# Substitutions in an antibody Fv against a helix-turn-helix protein

The target is a helix-turn-helix domain-containing protein from Intestinimonas.

Target sequence: MSEGFLERLKRLRKARKLSQERLAEAIGISYSAYRRYESGERDMPLTVAVRLADLFQVSLDELAGRKG

Starting Fv, with heavy (HC) and light (LC) chains each numbered sequentially: VH: QVQLVESGGGVVQPGRSLRLSCAASGFTFSDYGMHWVRQTPDRGLEWVAIIDADGDDDFYADSVKGRFTISRDNYKNTLYLQMNSLRAEDTAVYFCARNLGPDPGPLTIGYWGQGTLVTVSS VL: DIQMTQSPSTLSASVGDRVTITCRASQSVLKYLAWYQQKPGKAPKLLIYKASNLQTGVPSRFSGSGSGTEFTLTISGLQPDDFVTYYCLQELMGYTFGQGTKVEIK

Backbone model:
Amino acid sequence: MSEGFLERLKRLRKARKLSQERLAEAIGISYSAYRRYESGERDMPLTVAVRLADLFQVSLDELAGRKG
Amino acid sequence: QVQLVESGGGVVQPGRSLRLSCAASGFTFSDYGMHWVRQTPDRGLEWVAIIDADGDDDFYADSVKGRFTISRDNYKNTLYLQMNSLRAEDTAVYFCARNLGPDPGPLTIGYWGQGTLVTVSS
Amino acid sequence: DIQMTQSPSTLSASVGDRVTITCRASQSVLKYLAWYQQKPGKAPKLLIYKASNLQTGVPSRFSGSGSGTEFTLTISGLQPDDFVTYYCLQELMGYTFGQGTKVEIK
């Protein structure tokens, strides 16, 4: 995952006042796994990215920083 | 027994600062996220801030962001709220509160102190 | 931020009645909703967490249901001590209390 993606992910989470713990629980993954995705230690699966987009109520393009 | 005892409330003028403290006992303080919640008769309960168990992360209500700072001293088992640039609308009873379970468990507000009154008036 | 709308603001009832209090969220909070009881001059007391889980020591006449944007607290068989104020709290994205519901004796 690009550094821009991870920075955007963290910004979206913090703007919604979501802890990493609550976010992980809300999307059905372990806190340990989410922490590694956000730090960049592990590449995020597409299925997790979809769950994040749904929770944040944004499109995958917005989450990824894409423009059509 | 979970015990949370707030102190530091009082009467202050607008624009001044005040620091609240909450002494915690009866549990391992460093395992739990902690909150400040305030209440007025006309506006009811309003969440103010949370700090996680190790103090790495904090969040604030928009009404206090930039003016208030939540902090903790896990050695002294004490939670703090530094309140700067106080306004009349900050007048409230301020409660210290603990999450129901240790991090990362249940993050529901589970236990409350009895509150300390802050009055901001000329 | 997520807004919470609690209804009714005031509810008149008699001992023994079954009453229902509703909270509506401006967007889905999944199951992350709690209910609190507050007696005059006292701190709030947790009744229900994660929409439907009864806190230890809370009488079984209290129950919670709902998910997403609409939640209810039901009190089956009101007792004299239940004529107090109730608050919901969303806890998914930050923390937002409802405005409260005062349950009054008819």

All structures and binding effects described here are computed predictions, not measurements.

## Trial 1: LC L92I

What happens when isoleucine replaces LC L92 in CDR-L3?

Result: Predicted affinity decreases sharply, so the starting design remains the baseline. LC L92 rests against target R22, whereas isoleucine only grazes target K17, L18 and R22. The two side chains are equal in size, but isoleucine branches closer to the backbone, which suggests that shape matters here.

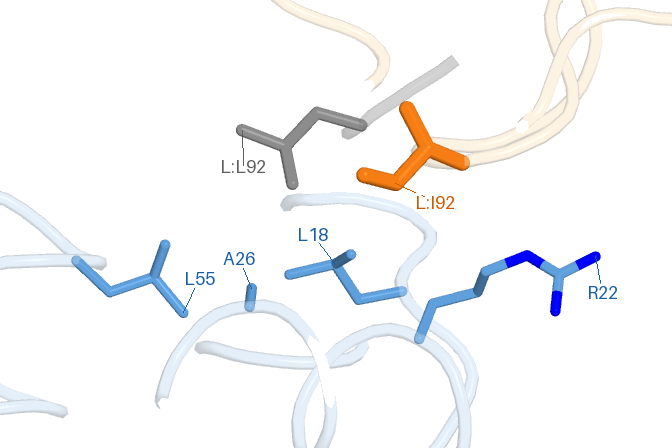
LC L92I near target L18, R22, A26 and L55, with the old side chain in gray, the new one in orange and target residues in blue. Throughout, dashed lines are the polar contacts of just the one model drawn; only those that persist from model to model count as bonds in the text.

## Trial 2: LC K50E

How does reversing the charge at LC K50 in CDR-L2 affect the design?

Result: The variant ranks lower, and the baseline stands. LC K50 forms a salt bridge with target E25, while glutamate merely brushes target R22. LC K31 takes over the pairing with target E25, and LC L92 gains contact with target L18, but these do not compensate. An acid is probably a poor neighbor for the target's own carboxylate.

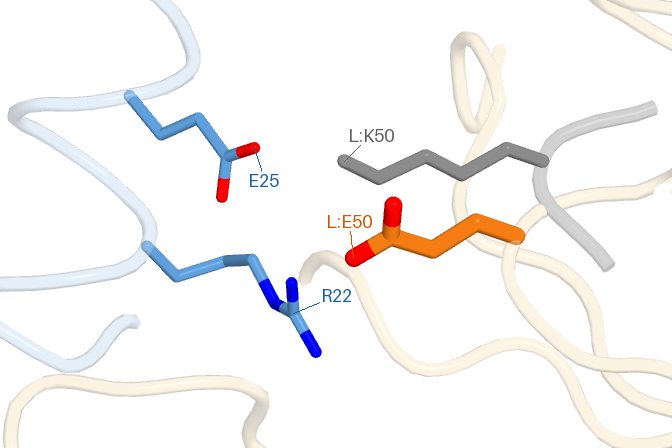
LC K50E with target R22 and E25.

## Trial 3: HC D57E

Does lengthening the acidic side chain of HC D57 in CDR-H2 make a difference?

Result: Predicted affinity increases, and HC D57E enters the baseline. Both aspartate and glutamate form salt bridges with target R13 and K14, so the contacts alone do not explain the gain. The extra methylene may let the carboxylate meet these basic helix residues with less strain.

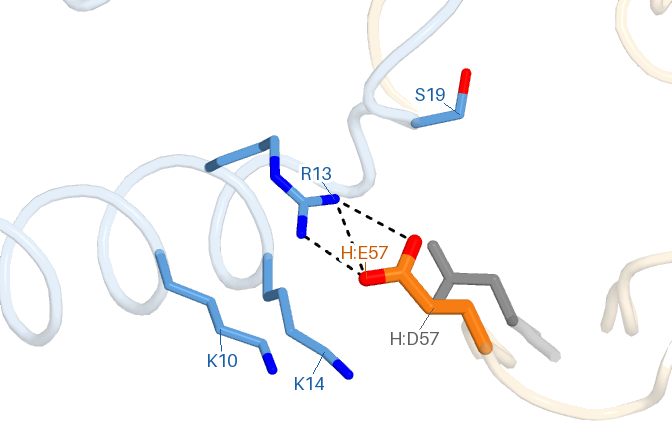
HC D57E with target K10, R13, K14 and S19.

## Trial 4: HC F59W

What follows when HC F59 in CDR-H2 becomes the larger tryptophan?

Result: The modelled interface deteriorates, and phenylalanine stays. HC F59 lies against target K14 and the adjoining loop residues K17, L18 and S19. Tryptophan keeps these contacts and adds a hydrogen bond to the backbone of target K14, while HC D103 no longer sits near the like-charged target E21. These changes look favorable and leave the loss unexplained, though the bulkier ring may fit less comfortably.

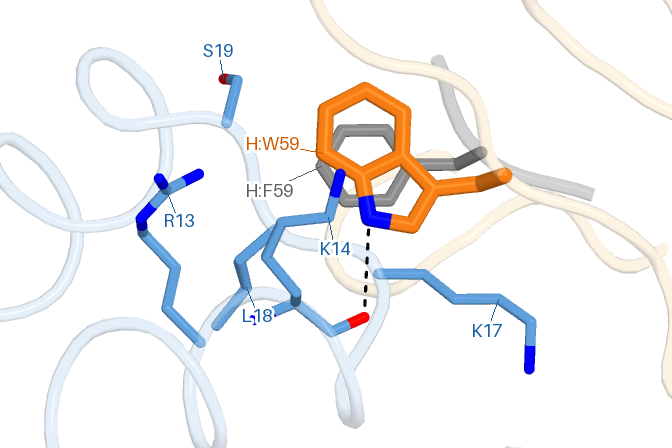
HC F59W with target R13, K14, K17, L18 and S19.

## Trial 5: LC M93Q

How does the design fare with glutamine in place of LC M93 in CDR-L3?

Result: Predicted affinity is lower, so the baseline keeps methionine. LC M93 nestles against target R16, L18 and L55, of which glutamine retains only L18. Elsewhere, HC E57 comes close to the like-charged target E38. A polar amide is probably less suited than a thioether to this leucine-containing patch.

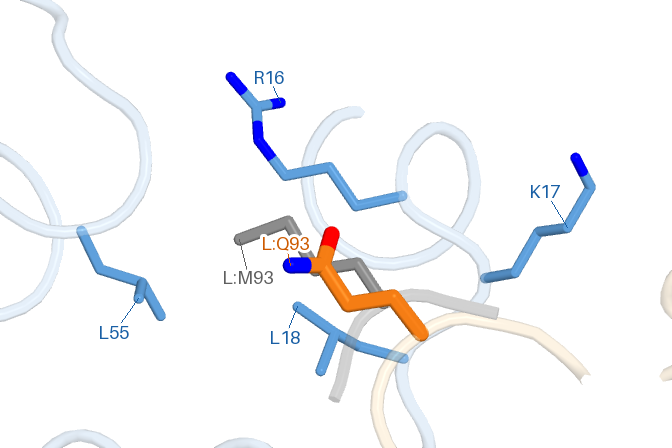
LC M93Q with target R16, K17, L18 and L55.

## Trial 6: HC F59Y

What is the effect of adding a hydroxyl to HC F59, making it tyrosine?

Result: The design ranks lower, and the substitution is dropped. Tyrosine hydrogen-bonds to target R13 and the backbone of target L18, and still leans on target K14, K17 and L18. However, packing against target S19 disappears, as does the salt bridge from HC E57 to target K14. The new hydrogen bonds may be worth less than the contacts they displace.

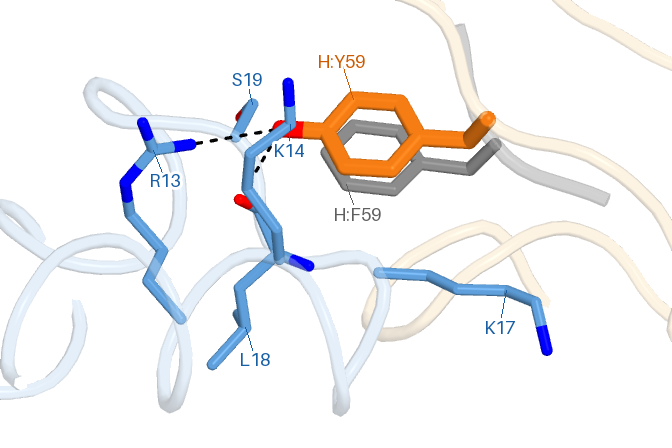
HC F59Y with target R13, K14, K17, L18 and S19.

## Trial 7: HC F59M

How does a flexible methionine compare with the ring of HC F59?

Result: Predicted affinity is much lower, leaving the baseline unchanged. Methionine touches target K17 and L18 but gives up K14 and S19. Its neighbors change too: HC W47 loses contact with target K17, and HC E57 loses its bridge to target K14 and approaches the acidic target E38. The flat ring appears both to cover this surface and to support the surrounding contacts.

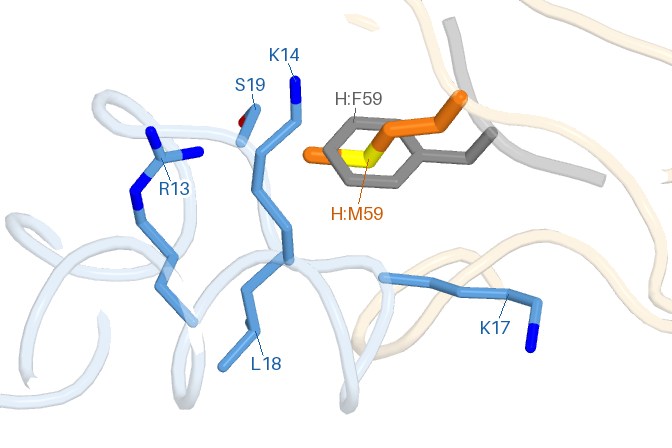
HC F59M with target R13, K14, K17, L18 and S19.

## Trial 8: HC P104G

What happens when HC P104 in CDR-H3 is exchanged for glycine?

Result: The modelled interface improves, and HC P104G is carried forward. Proline sits against target E21 and Y31, whereas glycine makes a backbone hydrogen bond to target E21. Glycine has the amide hydrogen that proline lacks and allows more backbone conformations, and either feature could help the loop engage this glutamate.

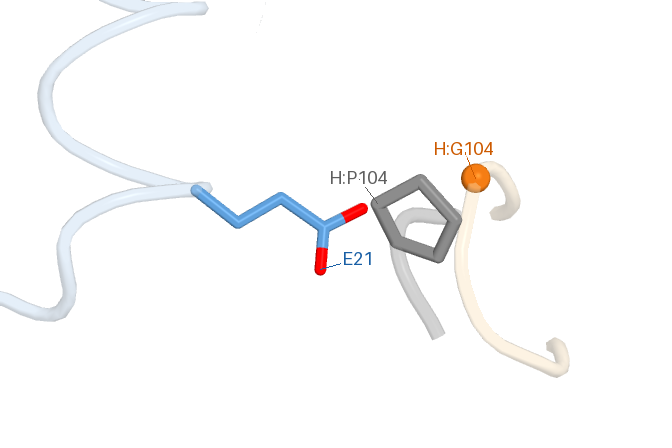
HC P104G beside target E21, with the old binder laid onto the new pose.

## Trial 9: LC L92I

How does LC L92I perform in a baseline that carries HC D57E + HC P104G?

Result: It ranks far lower here too, and leucine is retained. This time isoleucine preserves the contact with target R22, but the neighboring LC M93 loses its packing against target L18. That modest change does not fully explain so large a drop. Still, the same outcome in two backgrounds strengthens the inference that branching near the backbone suits this position poorly.

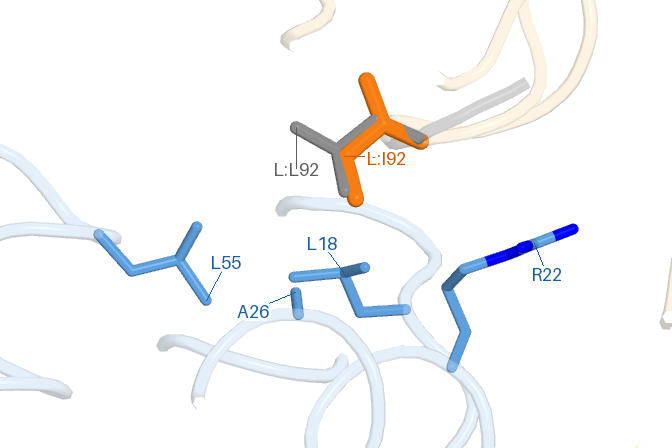
LC L92I with target L18, R22, A26 and L55.

## Trial 10: HC E57W + HC G104K

What comes of pairing tryptophan at HC 57 in CDR-H2 with lysine at HC 104 in CDR-H3?

Result: Predicted affinity decreases greatly, and neither substitution is kept. Tryptophan trades the salt bridge to target R13 for contact with target S19, which HC F59 no longer covers. Lysine lies against target Y31, and the backbone hydrogen bond to target E21 is gone. Each position exchanges a polar interaction for packing, so either or both could be responsible.

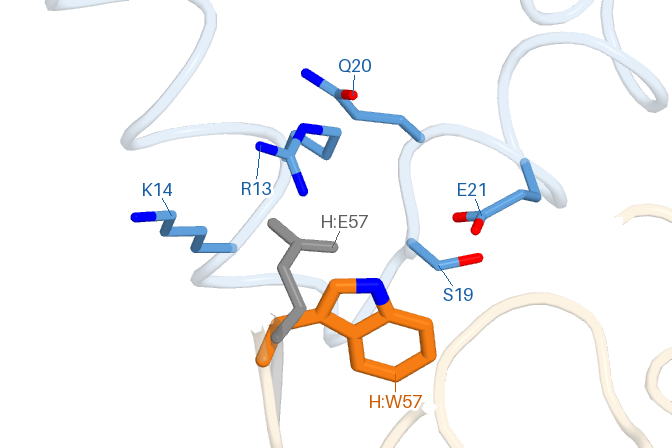
HC E57W with target R13, K14, S19, Q20 and E21.

## Trial 11: LC Y32E

How does the design respond to glutamate in place of LC Y32 in CDR-L1?

Result: The modelled interface deteriorates, so tyrosine remains. Its ring covers target R22, E25 and A26 along a helix, and it hydrogen-bonds to E25. Glutamate gains a salt bridge to target R22 but brings negative charge close to target E25.

The effects spread: HC G104, LC D1 and LC L92 lose their contacts with target E21, K17 and R22, respectively, and LC K50 ends up near the like-charged target R22. HC E57 gains a hydrogen bond to the backbone of target Q20, and HC L107 meets target E25, but these apparently cannot offset the losses.

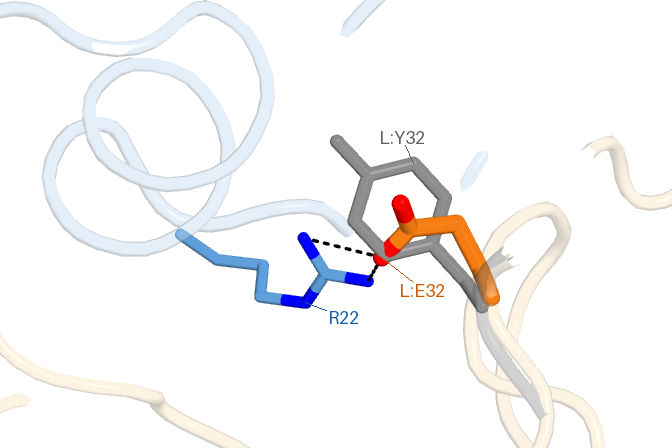
LC Y32E beside target R22, with the old binder superimposed on the new pose.

## Trial 12: HC G104L + LC L92K

What do leucine at HC 104 in CDR-H3 and lysine at LC 92 in CDR-L3 do together?

Result: The pair ranks far lower and is discarded. In the baseline, the HC G104 backbone bonds to target E21, and LC L92 rests on target R22. The variant cannot be placed reliably on the target, so its contacts are unknown. Lysine might repel the arginine, and leucine might restrict CDR-H3, but neither effect is isolated.

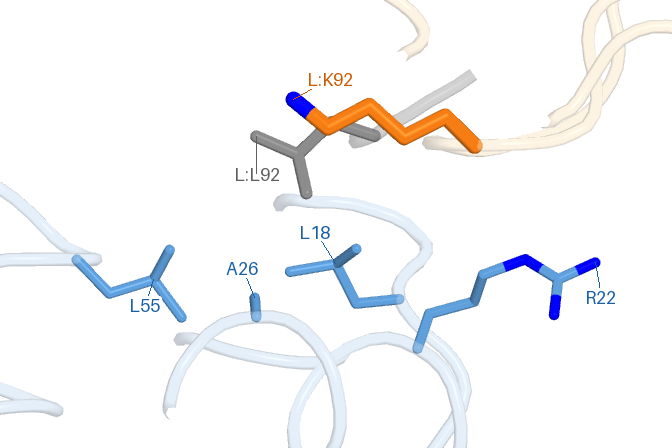
LC L92K with target L18, R22, A26 and L55.

## Trial 13: LC Q27Y

What is the effect of replacing LC Q27 in CDR-L1 with tyrosine?

Result: Predicted affinity is about the same, and the baseline keeps glutamine. Either side chain makes only glancing contact with target Q57, which lies in a loop. LC M93 loses its packing against target L18 without an evident net cost. LC 27 probably lies too near the rim of the interface for an aromatic ring to contribute much.

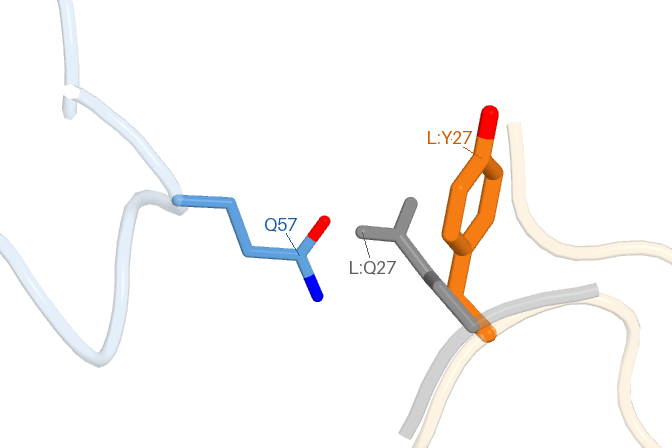
LC Q27Y with target Q57.

## Trial 14: LC E91D + LC G94D

How does CDR-L3 fare with aspartates at both LC 91 and LC 94?

Result: The modelled interface deteriorates severely, and both substitutions are set aside. LC D91 keeps the backbone hydrogen bond to target R22 and adds a salt bridge to it. LC G94 bonds backbone to backbone with target R16 and K17. Aspartate there presses against R16 and forms salt bridges with both, but loses the backbone bond to K17. LC D1 also loses its bridge to target K17.

The added charge pairs may not make up for a disturbed backbone fit, although the loss cannot be assigned to either substitution alone.

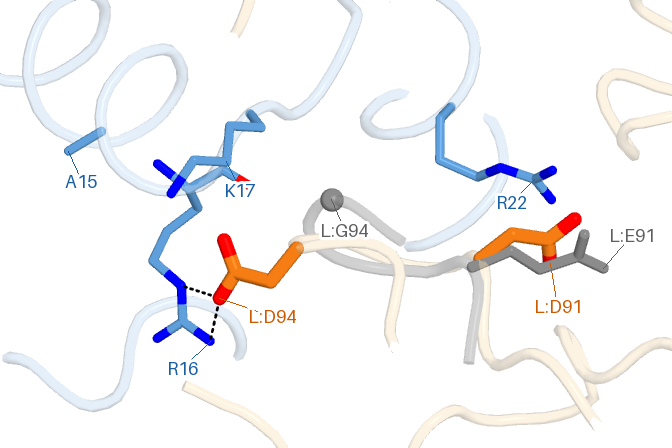
LC E91D + LC G94D with target A15, R16, K17 and R22.

## Trial 15: HC F59R

What happens when arginine takes the place of HC F59?

Result: Predicted affinity is far lower, and the baseline holds. The modelled arrangement is too uncertain to show what replaces the ring's contacts with target K14, K17, L18 and S19. A plausible explanation is that arginine removes aromatic packing while bringing positive charge to an already basic patch.

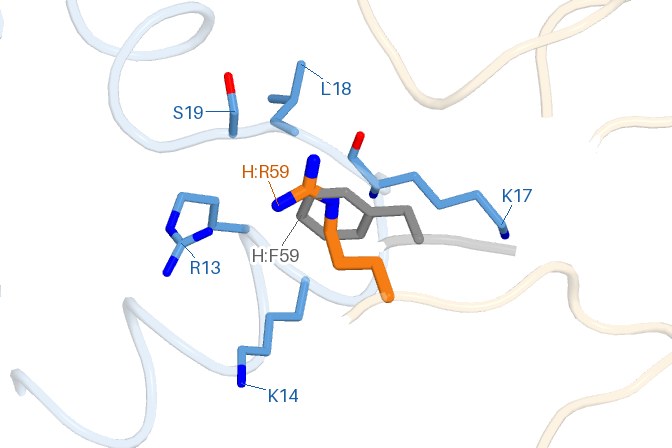
HC F59R with target R13, K14, K17, L18 and S19.

## Trial 16: HC D103S + LC K50Y

What follows when serine replaces HC D103 in CDR-H3 and tyrosine replaces LC K50 in CDR-L2?

Result: Predicted affinity is higher, and both substitutions join the baseline. HC D103 sits near the like-charged target E21, whereas serine hydrogen-bonds to it. LC Y50 gives up lysine's salt bridge to target E25, but lies against that residue and hydrogen-bonds to both it and target R22. Relief of repulsion and broader contact with the helix could each contribute, but their shares are unknown.

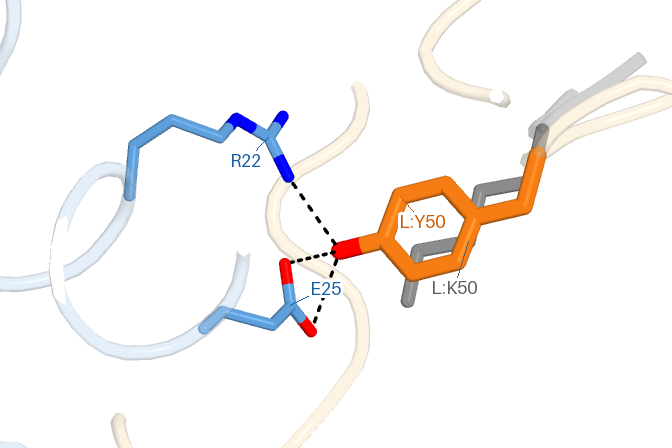
LC K50Y with target R22 and E25.

## The final design: HC D57E + HC D103S + HC P104G + LC K50Y

The best design overall comes from trial 16. It ranks far higher than the starting Fv, and its interface is predicted with confidence.

Final sequences: VH: QVQLVESGGGVVQPGRSLRLSCAASGFTFSDYGMHWVRQTPDRGLEWVAIIDADGDEDFYADSVKGRFTISRDNYKNTLYLQMNSLRAEDTAVYFCARNLGPSGGPLTIGYWGQGTLVTVSS VL: DIQMTQSPSTLSASVGDRVTITCRASQSVLKYLAWYQQKPGKAPKLLIYYASNLQTGVPSRFSGSGSGTEFTLTISGLQPDDFVTYYCLQELMGYTFGQGTKVEIK

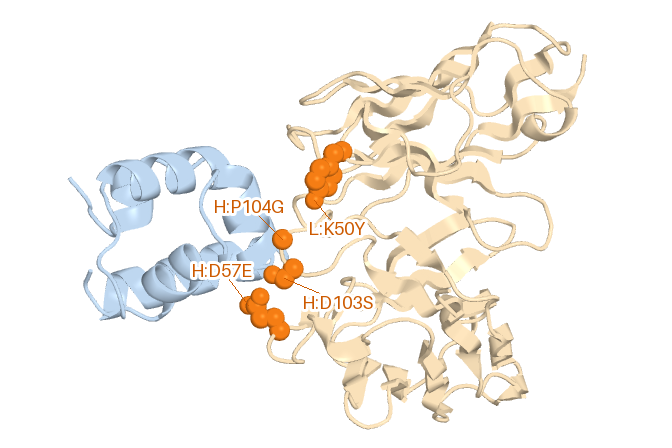
The whole final complex, with the target in pale blue, the binder in pale orange and side chains that differ from the start as orange spheres.

## What this target wants from a binder

Along the basic stretch from target R13 to S19, the predictions favor acidic partners around well-fitted hydrophobic residues. Glutamate at HC 57 pairs with target R13, while framework residues HC D62 and LC D1 pair with target K17 and HC W47 rests against it. Phenylalanine is preferred at HC 59 over tryptophan, tyrosine and especially methionine or arginine. Methionine at LC 93 reaches target R16 and L55, and glycine at LC 94 bonds to the backbone of target R16 and K17.

Along the helix bearing target E21, R22 and E25, the predictions favor mostly neutral groups that pack or donate hydrogen bonds. Serine at HC 103 and the glycine backbone at HC 104 engage target E21, and tyrosines at LC 32 and LC 50 engage target R22 and E25, although HC S103 and LC Y50 are supported only as a pair. Leucines at HC 107 and LC 92 flank target R22, and LC E91 supplies its acidic partner.

The predictions disfavor acids beside target E25, and possibly beside E21, as well as isoleucine at LC 92 and glutamine at LC 93. Larger residues at HC 104, tryptophan at HC 57, lysine at LC 92 and aspartates at LC 91 and LC 94 are suspect, though each is tested only in combination. An added hydrogen bond or salt bridge is no assurance of higher predicted affinity, particularly when existing packing or backbone bonds are lost along the way.